# Side-chain swaps in a nanobody against a YkgJ family protein

The target was a bacterial YkgJ family cysteine cluster protein.

Target sequence: MNTFPCTVCGACCKSINGIKELQNFNKNGICVHLKEDNTCAIYDTRPMICKIDEIYQKYFSQYYKKNDFYNENIKICNELQKKFKLNKKFRIKLIKEI

Starting nanobody (VHH), numbered sequentially along the chain: ELQLVESGGGLVQAGGSLTVSCAASGRTIDTSAMGWSRQAPGKERELVAGINYVGSTHYADSVKGRFTISRDNAKNTLYLQMNSLKPEDTAMYYCAASGWGFGAGIVEGFYGYWGQGTQVTVSG

In silico complex, binder last:
Amino acid sequence: MNTFPCTVCGACCKSINGIKELQNFNKNGICVHLKEDNTCAIYDTRPMICKIDEIYQKYFSQYYKKNDFYNENIKICNELQKKFKLNKKFRIKLIKEI
Amino acid sequence: ELQLVESGGGLVQAGGSLTVSCAASGRTIDTSAMGWSRQAPGKERELVAGINYVGSTHYADSVKGRFTISRDNAKNTLYLQMNSLKPEDTAMYYCAASGWGFGAGIVEGFYGYWGQGTQVTVSG
């Protein structure tokens, strides 16, 4: 899979306390660039910590196959969504190996 | 605000074992990615172990198979079990925490909370 299957749930952008790279965007744990429709106002110029494919390539490609790395991050997304009690429609299916 | 305090460092002979602990206060760590970084004199700080929000772990190649990171959410404490210690493991060991994040617990630049460190010295 070439891109992370984000469902645009907004949960990660509402949980940025303690993320150093995002401290200038942090208003009470919520990113100031998060729009009402849960999209990012600066999507194409996001900090590296928000860009899963750049994080994978720079730090993780020697340790994980890409789909395995995606599945770890899908688990994180789904747990954050449960914490925020978001609708199940936002859940992301794990990527099965072929 | 989350505060982190390391303990358990000390002198140990090569081949020995040591556990360092990181007590967290001010906030629970159950929503944090956490990790252990170390810095030897004259060297850059390096992340040696991380644990993400859902409990998955990552280790630097230099410590893989010898070090184990674990987290006890009920005690609000992070641990690093270090086995088969070598003189090159001598360093100040720092506990660090971040919020969630893709790869959080792996990249030092992403951590917003740091402890003061605990010294581990491996002789022999």
């Amino acid at each position: 899979m070439n891109t992370f299957p984000c469902t645009v749930c907004g949960a990660c952008c509402k949980s940025i306390n303690g993320i150093k790279e995002l401290q200038n965007f942090n208003k009470n744990g919520i990113c100031v660039h998060l729009k009402e429709d849960n999209t990012c106002a600066i999507y194409d110029t996001r900090p590296m910590i928000c860009k899963i494919d750049e994080i994978y390539q720079k730090y993780f490609s020697q340790y994980y196959k890409k789909n395995d790395f995606y599945n770890e991050n899908i688990k994180i997304c789904n747990e954050l969504q449960k914490k925020f009690k978001l609708n199940k429609k936002f859940r992301i299916k794990l990527i099965k190996e072929i | 605000e989350l505060q982190l305090v390391e303990s358990g460092g000390g002198l140990v002979q090569a081949g020995g074992s040591l556990t360092v602990s990181c007590a967290a206060s001010g906030r629970t760590i159950d929503t944090s990615a956490m990790g252990w970084s170390r810095q030897a004199p004259g060297k850059e700080r390096e992340l040696v172990a991380g644990i993400n929000y859902v409990g998955s772990t990552h280790y630097a190649d230099s410590v893989k198979g010898r070090f184990t990171i674990s987290r006890d959410n009920a005690k609000n404490t992070l641990y690093l079990q270090m086995n088969s210690l070598k003189p090159e493991d001598t360093a100040m060991y720092y506990c660090a925490a971040s919020g969630w994040g893709f790869g959080a617990g792996i990249v030092e630049g992403f951590y917003g909370y740091w402890g003061q460190g605990t010294q581990v010295t491996v002789s022999g």

All structures and binding outcomes described here were predicted by computation, and none was measured.

## Trial 1: S32Y and G109A

S32Y in CDR1 and G109A in CDR3 were made in the starting design, which had no reliable pose from which to read contacts. The pair was favored by the calculation and became the parent, the best design so far. Y32 packed against target N17, while A109 only grazed target K20. The larger aromatic surface may have helped seat CDR1, although neither swap was tested alone.

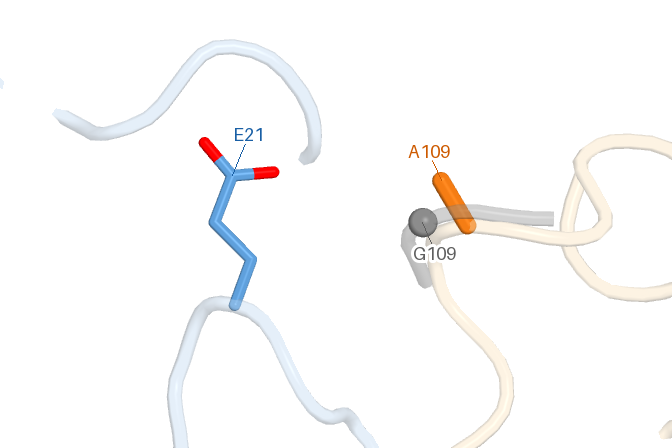
G109A near target E21, with the old side chain in gray, the new one in orange and target residues in blue. The close-ups each come from a single predicted structure, whose polar contacts are dashed; the text goes by what most predictions agree on, which may be fewer bonds.

## Trial 2: Y111D

Y111D replaced a CDR3 tyrosine that lightly touched target G18 and K20. It was predicted to be harmful, and the parent was kept. The binder could no longer be placed with confidence. Such faint contacts do not explain the loss, so the ring may instead have supported the shape of CDR3.

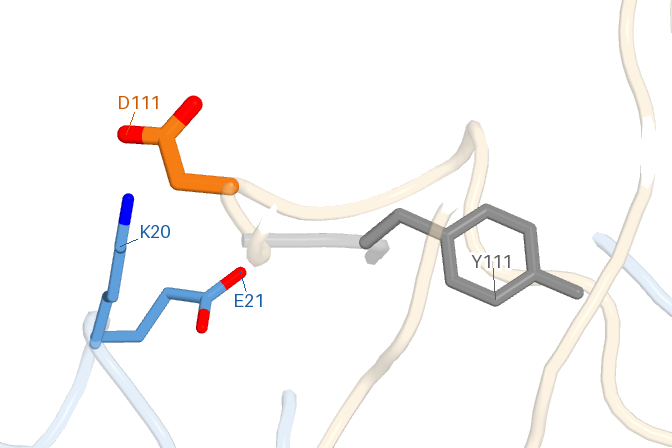
Y111D near target K20 and E21, with the old binder laid onto the new pose.

## Trial 3: W100L

W100L shrank a CDR3 residue that lay against target C12 and L80 and shared a backbone hydrogen bond with target S15. The calculation favored the swap, and it was carried forward.

L100 now met target I19 and I49. Binder F102 moved from target F4 to target F60 and F69, binder I106 reached target Y63, and binder N52 and Y53 loosened their hold on target I76. The smaller side chain probably let CDR3 settle differently onto a hydrophobic surface.

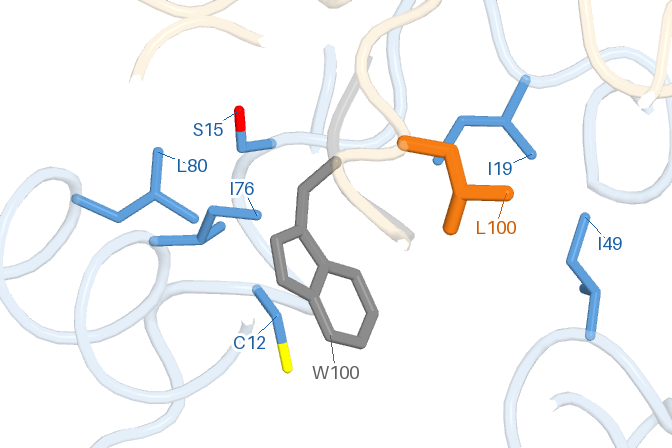
W100L among target C12, S15, I19, I49, I76 and L80.

## Trial 4: G99K and F102Q

G99K and F102Q both altered CDR3. G99 had bonded backbone to backbone with target N17, and F102 had rested on target I55, F60, F69 and N73. The pair was strongly disfavored and was dropped. No dependable pose remained. Glutamine may have been too polar for this largely hydrophobic patch, or lysine may have crowded a close approach between backbones.

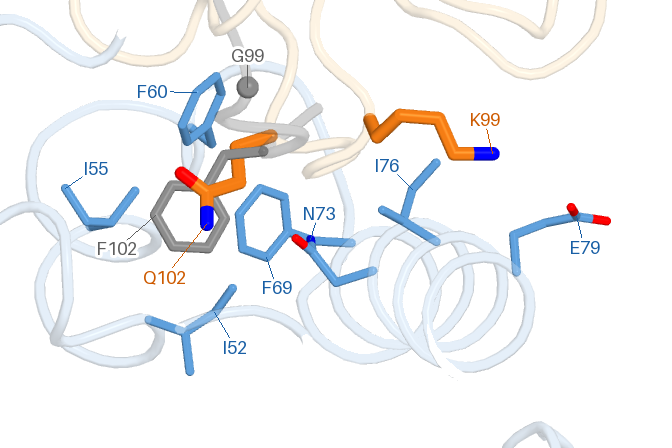
F102Q and G99K, with target residues including I55, F60, F69 and N73.

## Trial 5: Y32S and G112D

Y32S removed the ring lying on target N17, and G112D replaced a CDR3 glycine whose backbone bonded to that of target G18. Together they were predicted to be very harmful, so the parent stood. The binder's placement became uncertain. Lost tyrosine packing was a plausible cause, but the trial could not separate it from the added aspartate.

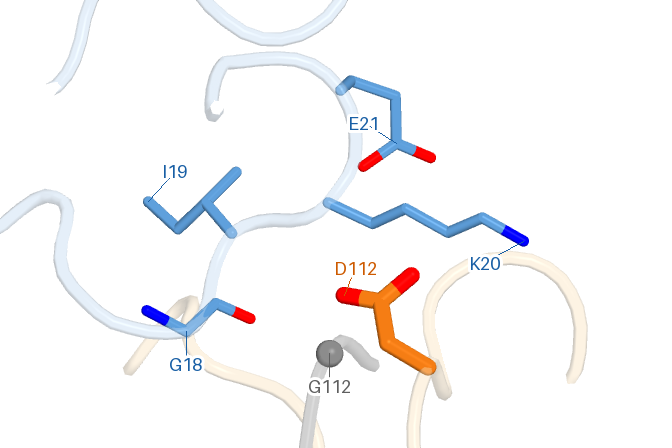
G112D beside target G18, I19, K20 and E21.

## Trial 6: V54I and F110D

V54I enlarged a CDR2 residue touching target K75 and I76, while F110D replaced a CDR3 ring packed against target I49, I55 and Y59. The calculation strongly disfavored the variant, which was discarded. It gave no trustworthy pose. The likelier cause was the aspartate, since a carboxylate is costly to bury among hydrophobic residues, though V54I may have contributed.

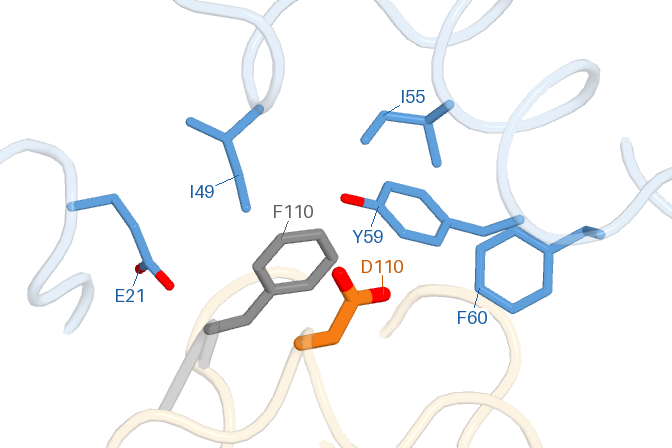
F110D with target E21, I49, I55, Y59 and F60.

## Trial 7: S56T and A109G

S56T added a methyl group to a CDR2 serine hydrogen-bonded to target E72. A109G removed one that brushed target K20 and E21. The combination was predicted to be very harmful and was not kept. No pose could be assigned confidently. Threonine's branch may have disturbed the hydrogen bond, or glycine may have made CDR3 too flexible.

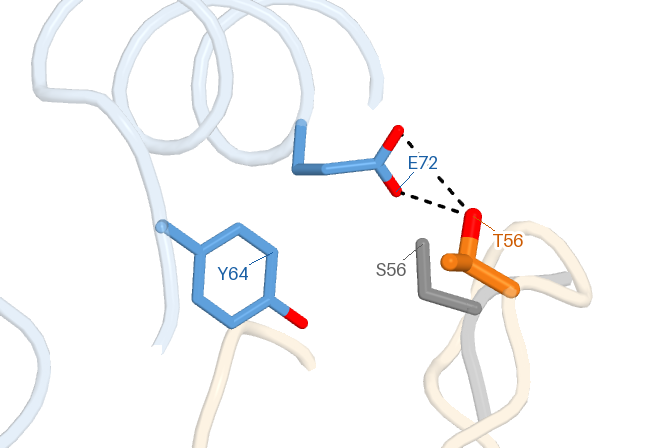
S56T near target Y64 and E72.

## Trial 8: R27Y and N52D

R27Y changed a CDR1 arginine resting on target N17, and N52D changed a CDR2 asparagine in marginal contact with target E72 and I76. The parent stayed, as the pair was strongly disfavored. The model lost its reliable pose, perhaps because D52 repelled target E72, although removal of the arginine could also have mattered.

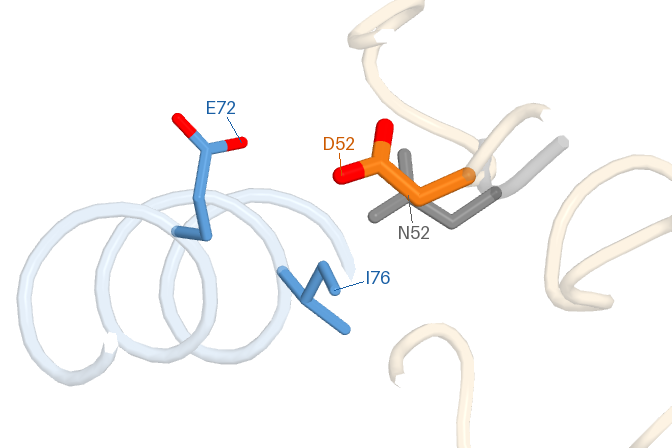
N52D near target E72 and I76.

## Trial 9: H58F and I106M

H58F in CDR2 and I106M in CDR3 altered residues that both lay on target Y63, with I106 also touching target F60. The swaps were predicted to be harmful and were set aside.

F58 found no steady partner, while M106 packed against target F60 and Y64. Binder V107 gained target F60, but binder F102 lost target I55 and F60. The new packing apparently did not repay what positions 58 and 102 gave up.

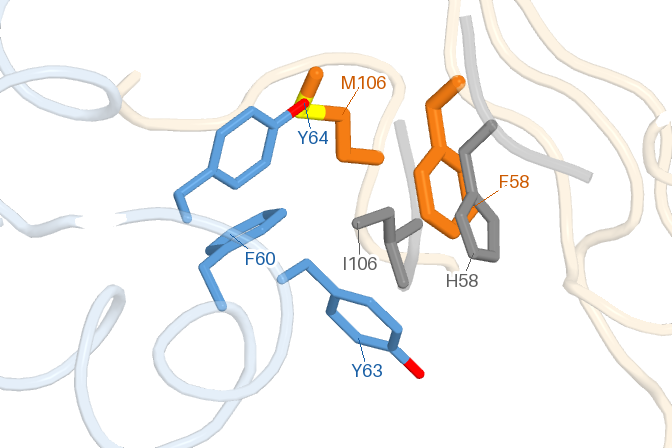
I106M and H58F with target F60, Y63 and Y64.

## Trial 10: D30S and T31Y

D30S and T31Y changed neighbors in CDR1. D30 had formed a salt bridge with target K83, and T31 had touched target L80 and K83. The pair was predicted to be harmless but offered no clear gain, so the parent was retained.

S30 made no lasting contact, Y31 lay against target K83, and binder V107 picked up target F60. Either the salt bridge contributed little or the new packing offset its loss.

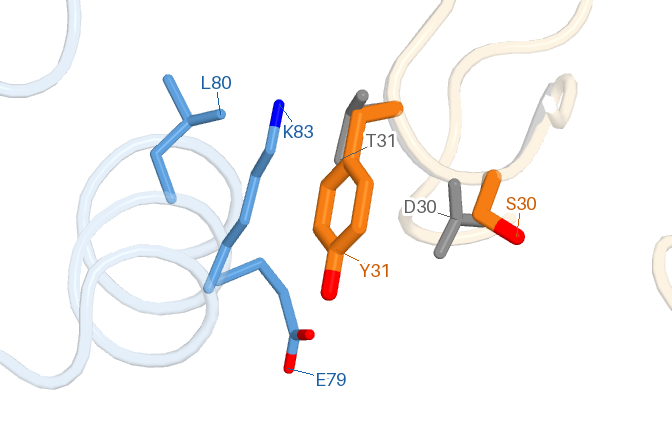
T31Y and D30S near target E79, L80 and K83.

## Trial 11: G101K and G112D

G101K and G112D put charged side chains on CDR3 glycines. G101 had only skimmed target I76, and G112 had shared a backbone hydrogen bond with target G18. Favored by the calculation, this variant became the parent.

K101 hydrogen-bonded to target S15, including its backbone, and packed along target I76 and L80. D112 lay against target K20 and bonded to its backbone. Binder G99 switched its backbone partner from target N17 to G18. Lysine's long hydrocarbon stem and polar tip plausibly suited this mixed site, and aspartate may have suited the nearby positive charge, but their contributions were not separated. The tolerance of D112 here also pointed toward Y32S as the liability in trial 5.

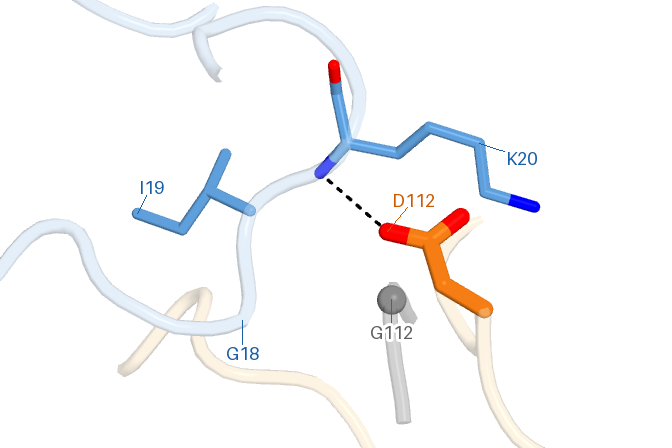
G112D beside target G18, I19 and K20.

## Trial 12: N52H and G99D

N52H replaced an asparagine now hydrogen-bonded to target E72, and G99D replaced the glycine paired with the backbone of target G18. The swaps were predicted to be very harmful and were abandoned. The binder had no dependable placement. Histidine may not have reproduced the hydrogen bond, or position 99 may have lacked room for a side chain.

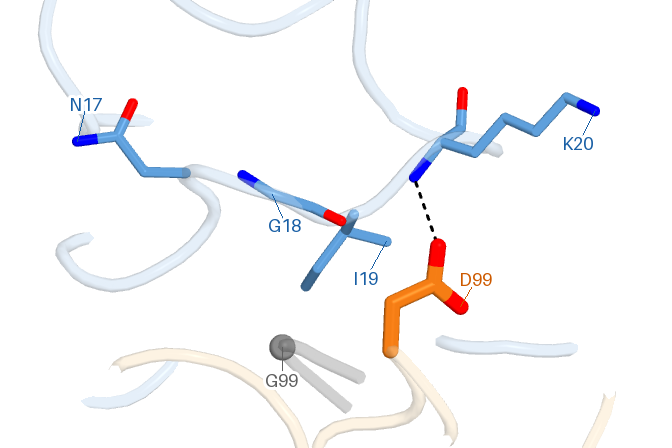
G99D with target N17, G18, I19 and K20.

## Trial 13: G99L, K101S and F110L

G99L, K101S and F110L were combined in CDR3. G99 had bonded to target G18, K101 had engaged target S15, I76 and L80, and F110 had lain on target Y59 and F60. The calculation strongly disfavored the set, leaving the parent in place. No reliable complex emerged. Crowding at position 99, lost reach at 101 and lost aromatic packing at 110 were all possible causes.

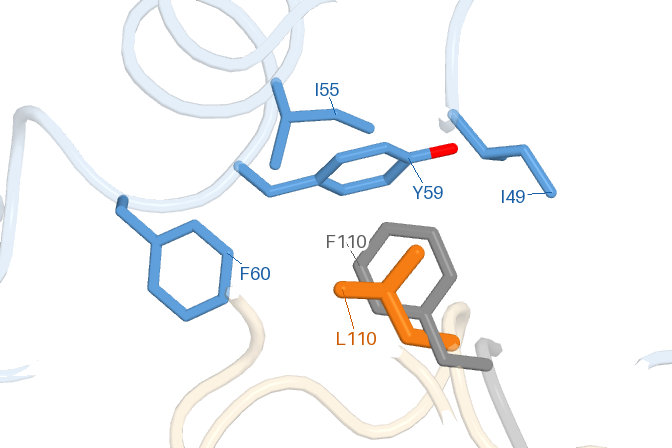
F110L with target I49, I55, Y59 and F60.

## Trial 14: G99R and K101F

G99R replaced the backbone partner of target G18, while K101F replaced the lysine spanning target S15, I76 and L80. This pair was predicted to be very harmful and was not adopted. The pose was uncertain. A phenyl ring cannot supply lysine's hydrogen bonds, and arginine may have forced the backbones apart. Every replacement of G99 had fared badly, though always alongside other swaps.

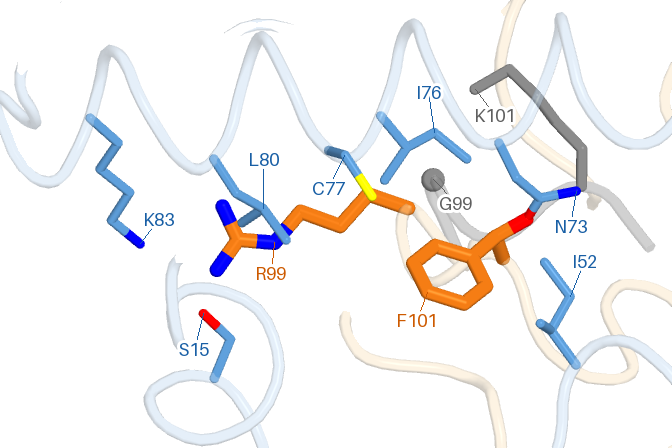
K101F and G99R with target residues including S15, I76 and L80, and the old binder laid onto the new pose.

## Trial 15: L100F and K101E

L100F enlarged the leucine on target I19 and I49. K101E reversed the charge of the residue bonded to target S15 and packed against target I76 and L80. The variant was disfavored by the calculation and dropped.

F100 kept target I49 but traded I19 for I55. E101 only grazed target S15, N73, I76 and L80. Loss of the lysine's bonding and packing probably hurt, although the bulkier residue at 100 may also have fitted less well.

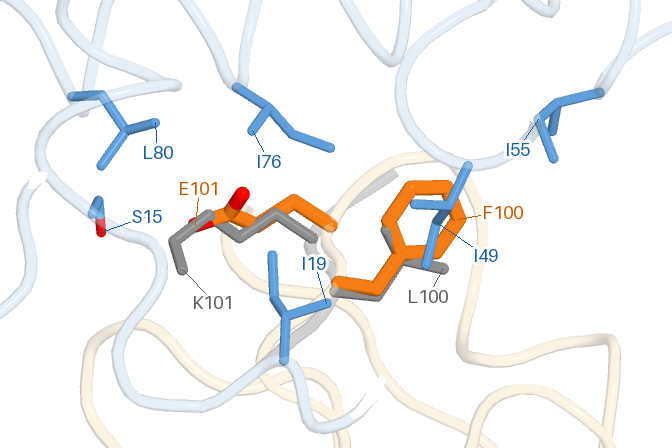
K101E and L100F among target S15, I19, I49, I55, I76 and L80.

## Trial 16: I106V

I106V trimmed a side chain lying on target Y63 and Y64. It was predicted to be harmless, with about no change, and the parent was kept. V106 touched target F60 and Y63, and binder F102 regained target F69. This aromatic surface seemed to accept either branched side chain.

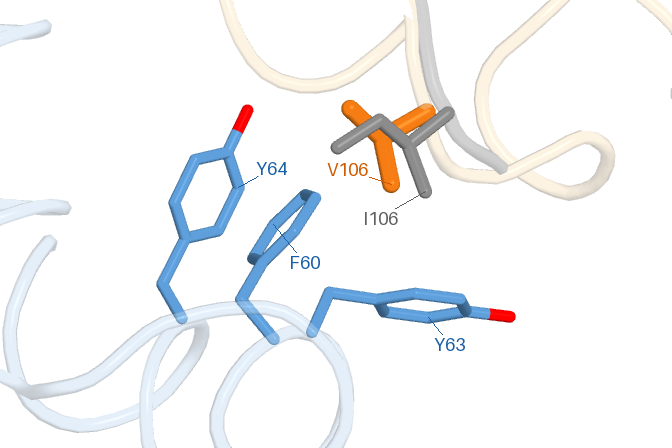
I106V with target F60, Y63 and Y64.

## Trial 17: A33T, I106V and V107L

A33T changed a CDR1 residue with no steady target contact. In CDR3, I106V changed the residue on target Y63 and Y64, and V107L the one on target F60. The set was predicted to be helpful and was carried forward.

V106 contacted target F60, Y63 and Y64, while L107 spread across target Y59, F60 and Y63. T33 still had no stable partner. Binder Y53 gained a hydrogen bond to the backbone of target E79, and binder F102 exchanged target N73 for F69. Because I106V alone had been neutral, leucine's longer reach was a plausible source of the gain, though a joint effect or an indirect role for T33 remained possible.

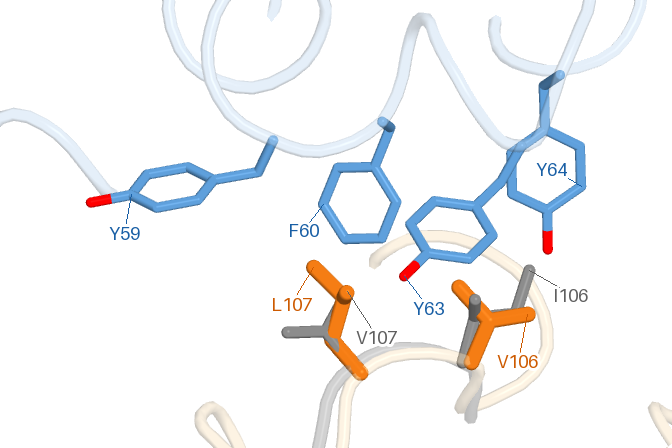
I106V and V107L with target Y59, F60, Y63 and Y64.

## The best design and what the predictions favored

Trial 17 gave the best design, which the calculation strongly favored over the start. It carried S32Y, A33T, W100L, G101K, I106V, V107L, G109A and G112D.

Final sequence: ELQLVESGGGLVQAGGSLTVSCAASGRTIDTYTMGWSRQAPGKERELVAGINYVGSTHYADSVKGRFTISRDNAKNTLYLQMNSLKPEDTAMYYCAASGLKFGAGVLEAFYDYWGQGTQVTVSG

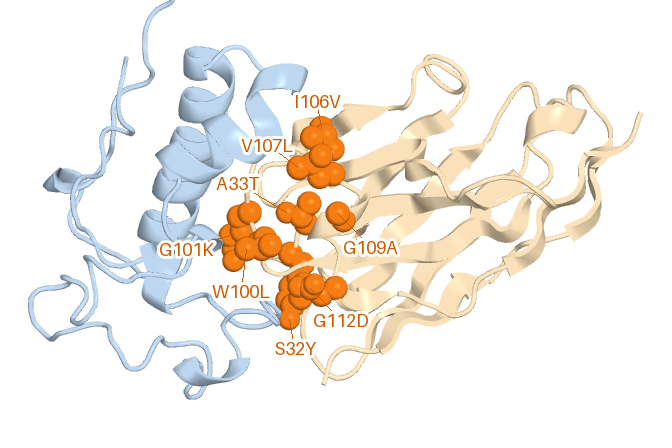
The whole final complex, with the target in pale blue, the binder in pale orange and side chains that differ from the start as orange spheres.

The predictions favored a hydrophobic CDR3 against the target's helices. Binder F102 covered target I49, I52, I55, F60 and F69, while binder V106, L107 and F110 shared the aromatic patch of target Y59, F60, Y63 and Y64. Leucine was preferred to tryptophan at binder position 100, and valine or isoleucine served at 106.

Around that core, the favored designs paired binder G99 with the backbone of target G18, beside binder Y32. They placed a lysine at 101 to reach target S15, an aspartate at 112 against target K20, and small, neutral hydrogen-bonding residues at 52 and 56 facing target E72. The salt bridge from binder D30 appeared replaceable.

The predictions argued directly against Y111D. From combined swaps, and so less certainly, they also argued against any side chain at binder position 99, polar residues at 102 or 110, replacing K101 or N52, and reverting Y32 or A109.